The binder, an antibody Fv, covers a patch of strands and loops on a bacterial WYL domain-containing protein, where exposed hydrophobic side chains lie among charged residues and accessible backbone groups.

Target: MNQIIVDAINNKKMIEFKYNGGVRIVEPHCYGISTAGNESLRAYQVDGYSSSDPKDMKLFTLSKASDISLLEKHFDGPRPEYVRGDSAMSHIYCEL

Starting antibody: VH: EVTLKESGPALVKPTQTLTLTCTFSGFILSTRGMAVGWIRQPPGKALEWLANIYQNDRKVYNPSLKNRLTISKDTSKNQVVLTMTNMDPVDTATYYCARDLGEMIDVWGQGTMVTVSS VL: DIQMTQSPSSLSASVGDRVTITCLASEDIGDLLAWYQQKPGKAPKLLIYAASNLQSGVPSRFSGSGSGTDYTLTISSLQPEDFATYYCQQKSFYRGTFGGGTKVEIK

A model of the two together, with the target as the first chain:
Amino acid sequence: MNQIIVDAINNKKMIEFKYNGGVRIVEPHCYGISTAGNESLRAYQVDGYSSSDPKDMKLFTLSKASDISLLEKHFDGPRPEYVRGDSAMSHIYCEL
Amino acid sequence: EVTLKESGPALVKPTQTLTLTCTFSGFILSTRGMAVGWIRQPPGKALEWLANIYQNDRKVYNPSLKNRLTISKDTSKNQVVLTMTNMDPVDTATYYCARDLGEMIDVWGQGTMVTVSS
Amino acid sequence: DIQMTQSPSSLSASVGDRVTITCLASEDIGDLLAWYQQKPGKAPKLLIYAASNLQSGVPSRFSGSGSGTDYTLTISSLQPEDFATYYCQQKSFYRGTFGGGTKVEIK
Repeated sequence: MNQIIVDAINNKKMIEFKYNGGVRIVEPHCYGISTAGNESLRAYQVDGYSSSDPKDMKLFTLSKASDISLLEKHFDGPRPEYVRGDSAMSHIYCEL
Repeated sequence: EVTLKESGPALVKPTQTLTLTCTFSGFILSTRGMAVGWIRQPPGKALEWLANIYQNDRKVYNPSLKNRLTISKDTSKNQVVLTMTNMDPVDTATYYCARDLGEMIDVWGQGTMVTVSS
Repeated sequence: DIQMTQSPSSLSASVGDRVTITCLASEDIGDLLAWYQQKPGKAPKLLIYAASNLQSGVPSRFSGSGSGTDYTLTISSLQPEDFATYYCQQKSFYRGTFGGGTKVEIK
């Protein structure tokens, strides 16, 4: 369990990490274990690497993430498309 | 046993509104993150997702069709209803309802063929 | 929207051959990819979820692999009943997008 992600969700702070070779800046929404057994983060990407460039809610496999850091910037709360109790998770550590 | 069954008209005229009902059994739509959704497939063509409705009544639509689609549920009847306005012959397809568990669609209905023609 | 590009669009192979189908996402989908099999006149059937997890009741000759944007379905030894069209679907967003399909024909 990564405390940086828990703190970010609880305080509505953005986080930054490298993921598949690109830096991502995200609004973390739900942190847990996927039904496939992977530590995972549901987050709205606001900036950074994306092959299509629309901002959107994504599910990240955290074993592929590195350099996870808490940013000072806050966000307002859950995005309209967010669904609590993410069905992709078998266990939820923390969520908005 | 989990099953879903689509019902609605087989023939619709252009400009009319299509209403499809999905009746499901073997589960109730109460689990967090579980959805019932609709997917269509024009003859000989690829699958196209249309809409999902979640247990908490959250609705998500295919953006290219958002202005034409409405999804709703009646939890007491185990039903999900899709309406699609301003039907056109290009909307001719088999329409499936399905249970979406987040990481996958695990159960599909048999599908219902809807033809849009004069 | 995330676009899913599936290749090849069709292929022919002999019984016993190893068959590989690929699915390319327009951006990273975090291994949230499902594979479906569809036989003519039937609804799709789930084969694999989360890139590599085999659904209950699916033969072990089916396997999934890949990460990031590149994903692969492999049939290790093609059987006559594997004649079908195969679809990938990304599940990274609530608006799941399908690939264009791959028709597998048995020689």

All structures and binding effects here are computed, and it would take experiments to confirm them. Numbering runs sequentially along each chain, not by an antibody scheme. Each mutant is built on and compared with the template, the best design so far.

Heavy-chain R58 in CDR-H2 hydrogen-bonds to the backbone of target P80 and E81. Light-chain Y94 in CDR-L3 lies against target R42, M57 and Y82 and bonds to the V83 backbone. What happens with heavy-chain R58F plus light-chain Y94F?

Prediction: The mutant is predicted to bind worse. No reliable pose emerges. Phenylalanine can make none of these hydrogen bonds, so either substitution could be responsible.

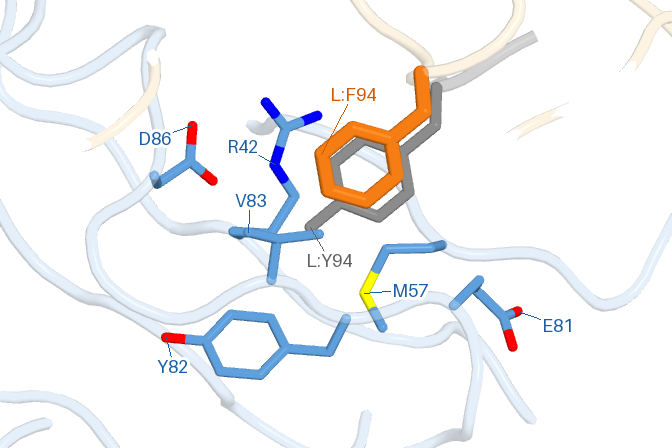
Light-chain Y94F, with the old side chain gray, the new one orange, and target residues including R42, M57 and V83 blue. These views use one predicted model apiece and draw its polar contacts as dashes; the text goes by what most predictions agree on, which may be fewer bonds.

Light-chain E27 in CDR-L1 forms a salt bridge with target K58 and hydrogen bonds with S50 and S52. How does E27N fare?

Prediction: It underperforms in silico. Its contacts are uncertain, but the shorter, neutral asparagine probably lacks the reach and charge this site favors.

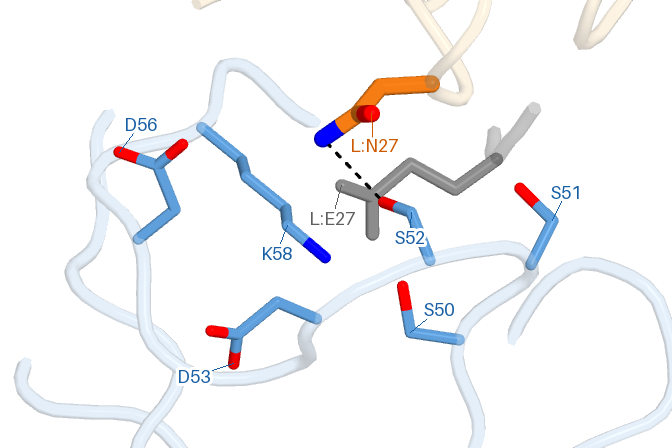
Light-chain E27N beside target S50, S52 and K58.

Heavy-chain R58 rests on target E81 and V83 while bonding to the P80 and E81 backbone. What does R58K do?

Prediction: The modelled interaction gets stronger, and this mutant becomes the template. Lysine keeps the P80 bond and the V83 contact. It may fit the loop more easily, though the contacts, which only diminish, do not explain the gain.

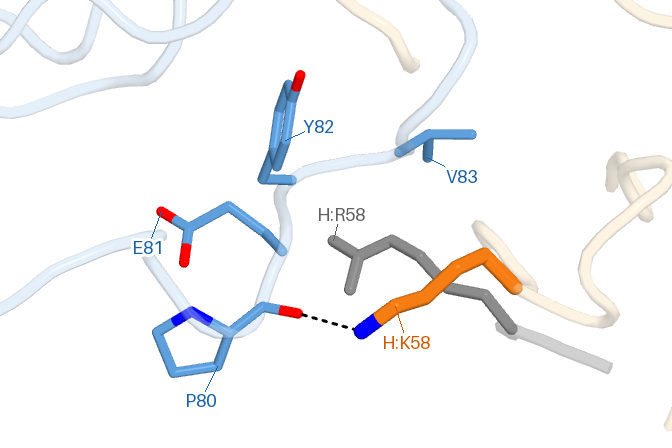
Heavy-chain R58K beside target P80, E81 and V83.

Heavy-chain V60 in CDR-H2 has no lasting contact, while light-chain F93 in CDR-L3 leans on target D56 and K58. What follows from heavy-chain V60I with light-chain F93I?

Prediction: The pair is predicted to improve binding greatly, and both substitutions enter the template. Heavy-chain I60 reaches target V83, light-chain I93 keeps the old contacts, and light-chain Y94 gains a hydrogen bond to target D86. Better burial of V83 is a plausible reason, but neither substitution is tested alone.

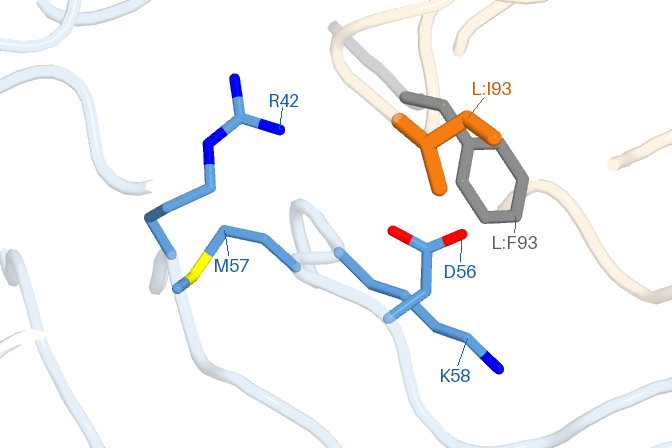
Light-chain F93I beside target D56, M57 and K58.

Heavy-chain L101 in CDR-H3 grazes target T35, S87 and A88, and light-chain D28 in CDR-L1 hydrogen-bonds to target N20. What is the effect of heavy-chain L101I with light-chain D28R?

Prediction: The combination is computed to be unfavorable. The isoleucine remains peripheral, and the arginine bonds to the N20 backbone. Light-chain D31 loses its packing against target K64, and light-chain S92 its bond to target R42, suggesting a disturbed light-chain fit from either change.

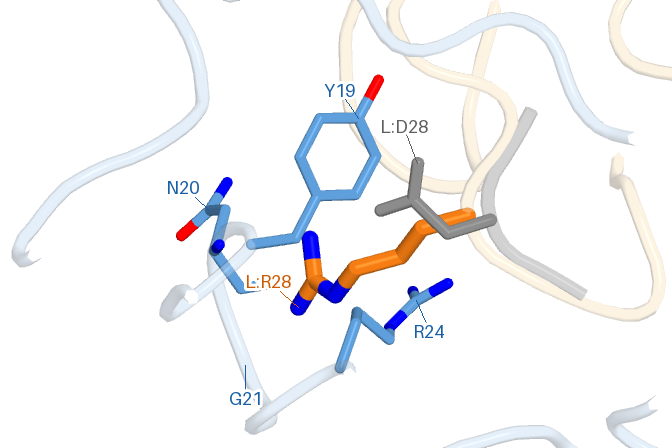
Light-chain D28R beside target N20 and R24.

Heavy-chain K58 bonds to the backbone of target P80 and lies along E81 and V83. How does K58L compare?

Prediction: The modelled interaction gets weaker. Leucine still touches E81 and V83 but cannot bond to P80, and light-chain Y94 loses its packing against V83. The position seems to need a hydrogen-bond donor as well as a hydrocarbon stem.

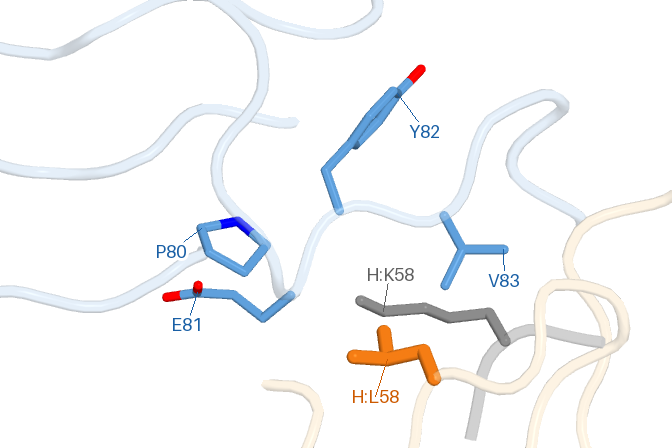
Heavy-chain K58L beside target P80, E81 and V83.

Heavy-chain E103 in CDR-H3 hydrogen-bonds to target S34 and the backbone of T35 and A36, while light-chain D28 bonds to target N20. What comes of heavy-chain E103W with light-chain D28Q?

Prediction: This mutant is predicted to bind far worse. It cannot be placed confidently on the target. Bulky tryptophan probably cannot replace glutamate's hydrogen bonds, although the glutamine may contribute too.

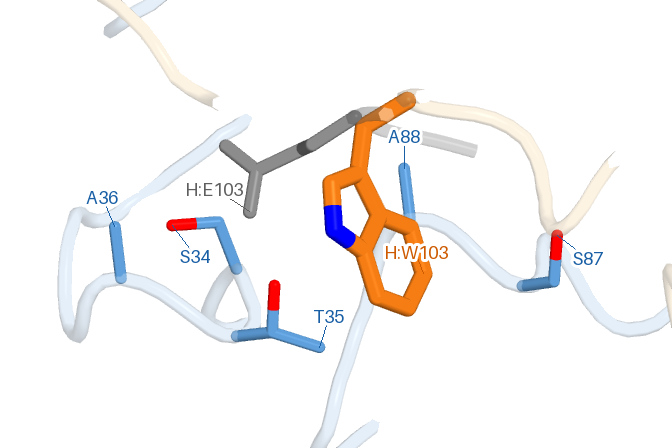
Heavy-chain E103W beside target S34, T35 and A36.

In CDR-L1, light-chain D28 contacts target N20, and the backbone of light-chain G30 bonds to target T61. What do D28N and G30R do together?

Prediction: They are predicted to impair binding severely. The bound arrangement is unresolved. Arginine may crowd a spot where glycine allows close approach, but the loss of aspartate's charge could also matter.

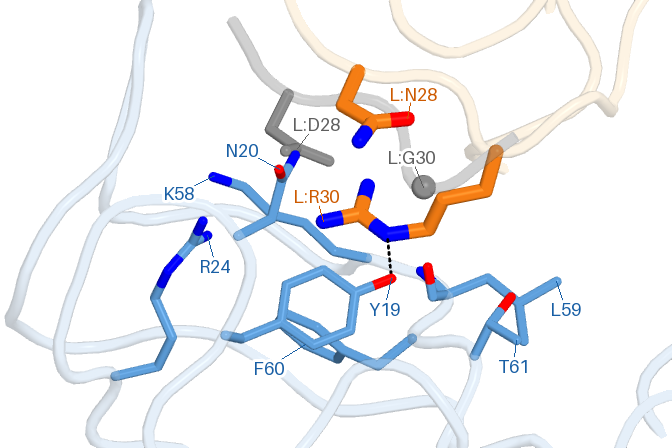
Light-chain D28N and G30R with target N20, L59 and T61.

Light-chain K91 in CDR-L3 only brushes target L59. How does K91I fare?

Prediction: It underperforms badly in silico. No dependable pose results, and so faint a contact does not explain the loss. The lysine might support the antibody's own loop structure.

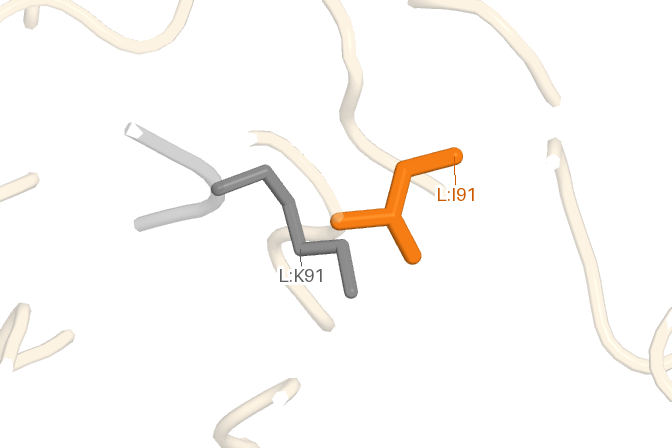
Light-chain K91I, with no target residue near enough to draw.

Light-chain Y94 nestles among target R42, M57, Y82 and V83, bonding to D86 and the V83 backbone. What happens with Y94E?

Prediction: The modelled interaction gets much weaker. Glutamate holds no stable contact, and new heavy-chain hydrogen bonds do not compensate. This site apparently favors a broad ring with a polar tip.

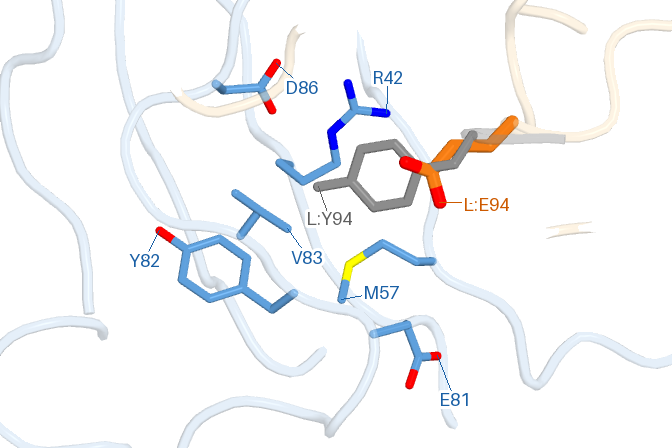
Light-chain Y94E among target R42, M57, Y82 and V83.

Heavy-chain Y54 in CDR-H2 sits against target V83. What does Y54I change?

Prediction: It is computed to be strongly unfavorable. Isoleucine still meets V83, but light-chain I93 loses contact with target D56, and light-chain Y94 its bond to target D86. The ring may help set how the whole antibody sits.

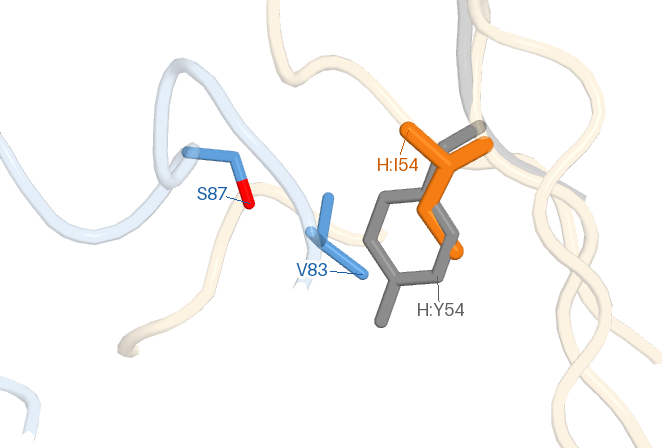
Heavy-chain Y54I beside target V83 and S87.

Light-chain R95 in CDR-L3 forms a salt bridge with target D56. How does R95Y compare?

Prediction: The mutant is predicted to bind much worse. Tyrosine finds no steady partner, and the bond from light-chain Y94 to target D86 also disappears. Losing the charge pair is the likeliest cause.

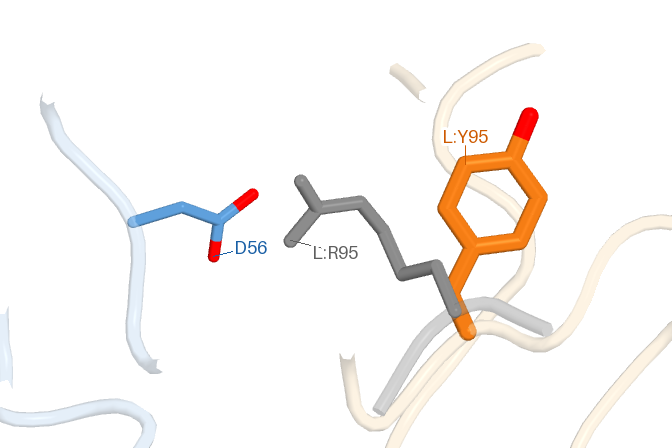
Light-chain R95Y beside target D56.

Heavy-chain Q55 in CDR-H2 skims target R84 and G85, while light-chain S92 in CDR-L3 bonds through its backbone to target R42 and L59. What results from heavy-chain Q55F with light-chain S92F?

Prediction: This mutant far outperforms the template in silico and replaces it. Heavy-chain F55 settles on target R84 and G85. Light-chain F92 covers target K58, L59 and F60 and keeps the L59 backbone bond. The added packing probably outweighs the lost bonds to target R42 and D86, though each ring's share is unknown.

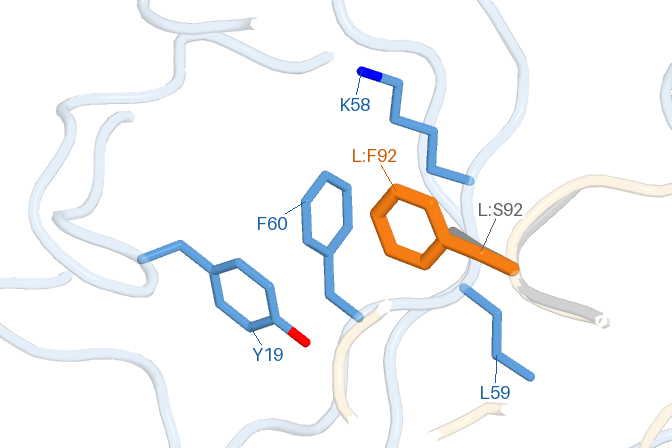
Light-chain S92F beside target K58, L59 and F60.

Heavy-chain N56 in CDR-H2 bonds to the backbone of target R84, and light-chain Y94 fills the site around target M57 and V83. What is the effect of heavy-chain N56F with light-chain Y94V?

Prediction: The pair is predicted to impair binding greatly. The phenylalanine makes no consistent contact, the valine scarcely reaches M57, and heavy-chain F55 comes away from target R84 and G85. Both substitutions remove bonds to the target backbone, so both may contribute.

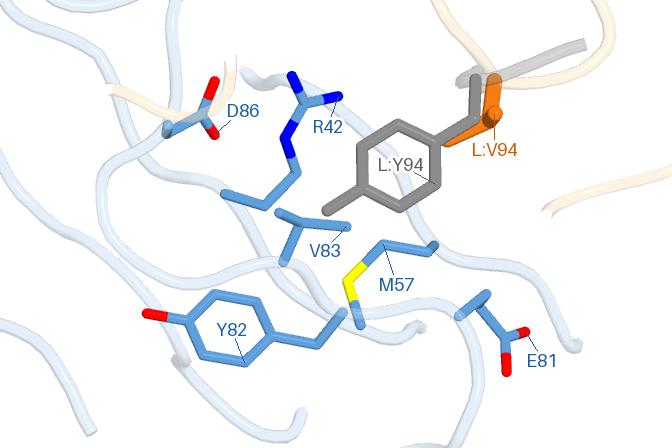
Light-chain Y94V among target R42, M57, Y82 and V83.

Heavy-chain R32 in CDR-H1 has only glancing contact with target G85 and I92 in this template. What does R32P do?

Prediction: Computed binding is essentially unchanged, and the template stays. Proline makes no lasting contact, and heavy-chain F55 loses its packing against target R84. The arginine seems to add little here.

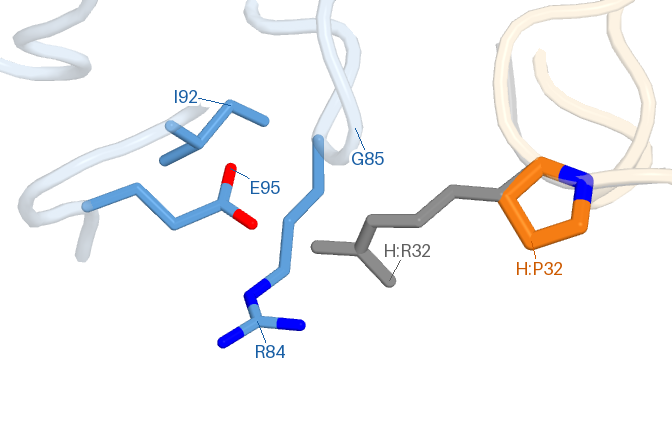
Heavy-chain R32P near target R84, G85 and I92.

Heavy-chain F55 covers target R84 and G85, and light-chain D31 in CDR-L1 forms a salt bridge with target K64. How does heavy-chain F55R with light-chain D31I fare?

Prediction: The modelled interaction gets weaker. The arginine hardly meets R84, the isoleucine rests on target T61 instead of K64, and light-chain G30 loses its bond to T61. Lost ring packing, the broken salt bridge or both could account for this.

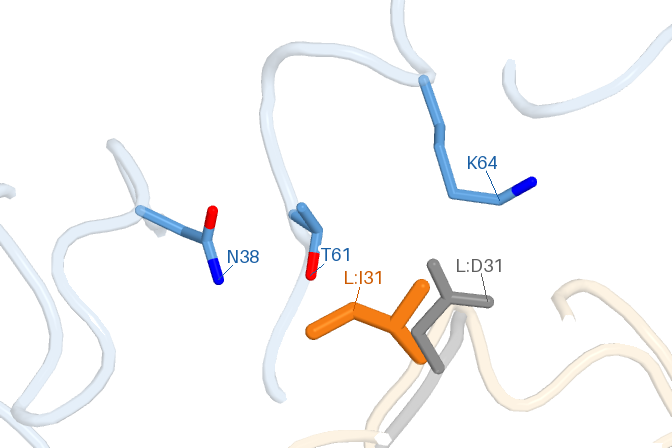
Light-chain D31I beside target T61 and K64.

Heavy-chain E103 hydrogen-bonds to target S34, T35 and A36, while light-chain F92 spans target K58, L59 and F60. What follows from heavy-chain E103A with light-chain F92I?

Prediction: The combination is computed to be highly unfavorable. Alanine touches T35 without hydrogen bonding. Isoleucine packs against L59 alone, and its backbone bonds to target R42 instead of L59. Both side chains probably fill their sites less well, but their effects cannot be separated.

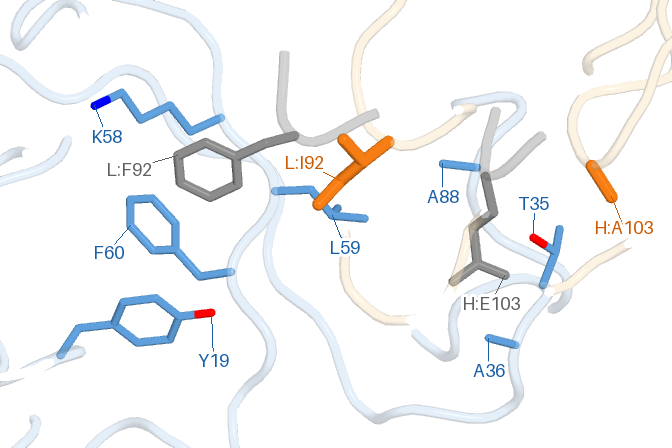
Heavy-chain E103A and light-chain F92I with target T35, A36, K58, L59 and F60.

The best design overall carries heavy-chain Q55F, R58K and V60I with light-chain S92F and F93I. It is predicted to bind far better than the starting antibody, and its interface is modelled with confidence.

Final antibody: VH: EVTLKESGPALVKPTQTLTLTCTFSGFILSTRGMAVGWIRQPPGKALEWLANIYFNDKKIYNPSLKNRLTISKDTSKNQVVLTMTNMDPVDTATYYCARDLGEMIDVWGQGTMVTVSS VL: DIQMTQSPSSLSASVGDRVTITCLASEDIGDLLAWYQQKPGKAPKLLIYAASNLQSGVPSRFSGSGSGTDYTLTISSLQPEDFATYYCQQKFIYRGTFGGGTKVEIK

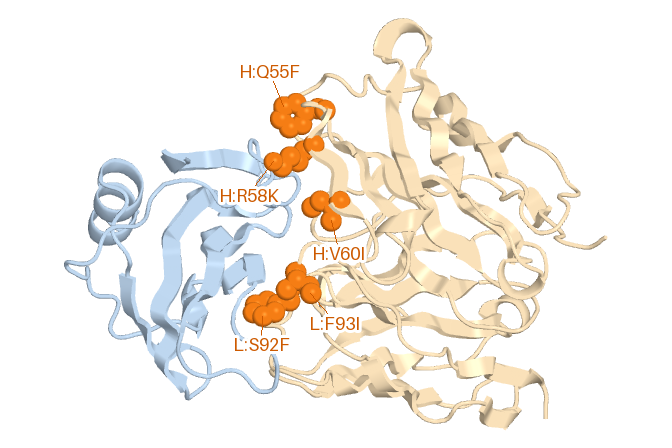
The final complex, with the target pale blue, the antibody pale orange and the substituted side chains as orange spheres.

The predictions favor hydrophobic cover on two parts of this target. The loop around target V83 suits aromatic rings at heavy-chain 54 and 55 and isoleucine at heavy-chain 60. The strand around target L59 suits phenylalanine at light-chain 92 and isoleucine at light-chain 93, with light-chain Y94 bridging strand and loop. Apart from the two tyrosines, these preferences rest on paired substitutions.

They also favor matched polar partners: light-chain R95 for target D56, acidic light-chain E27 and D31 for target K58 and K64, and lysine at heavy-chain 58 for the target P80 backbone. Paired mutants further suggest keeping the hydrogen bonds of heavy-chain N56 and E103 and light-chain D28 and G30.

The models argue against removing those charges and hydrogen bonds, swapping either tyrosine for a smaller side chain, or putting isoleucine in place of light-chain K91, which appears to matter despite hardly touching the target.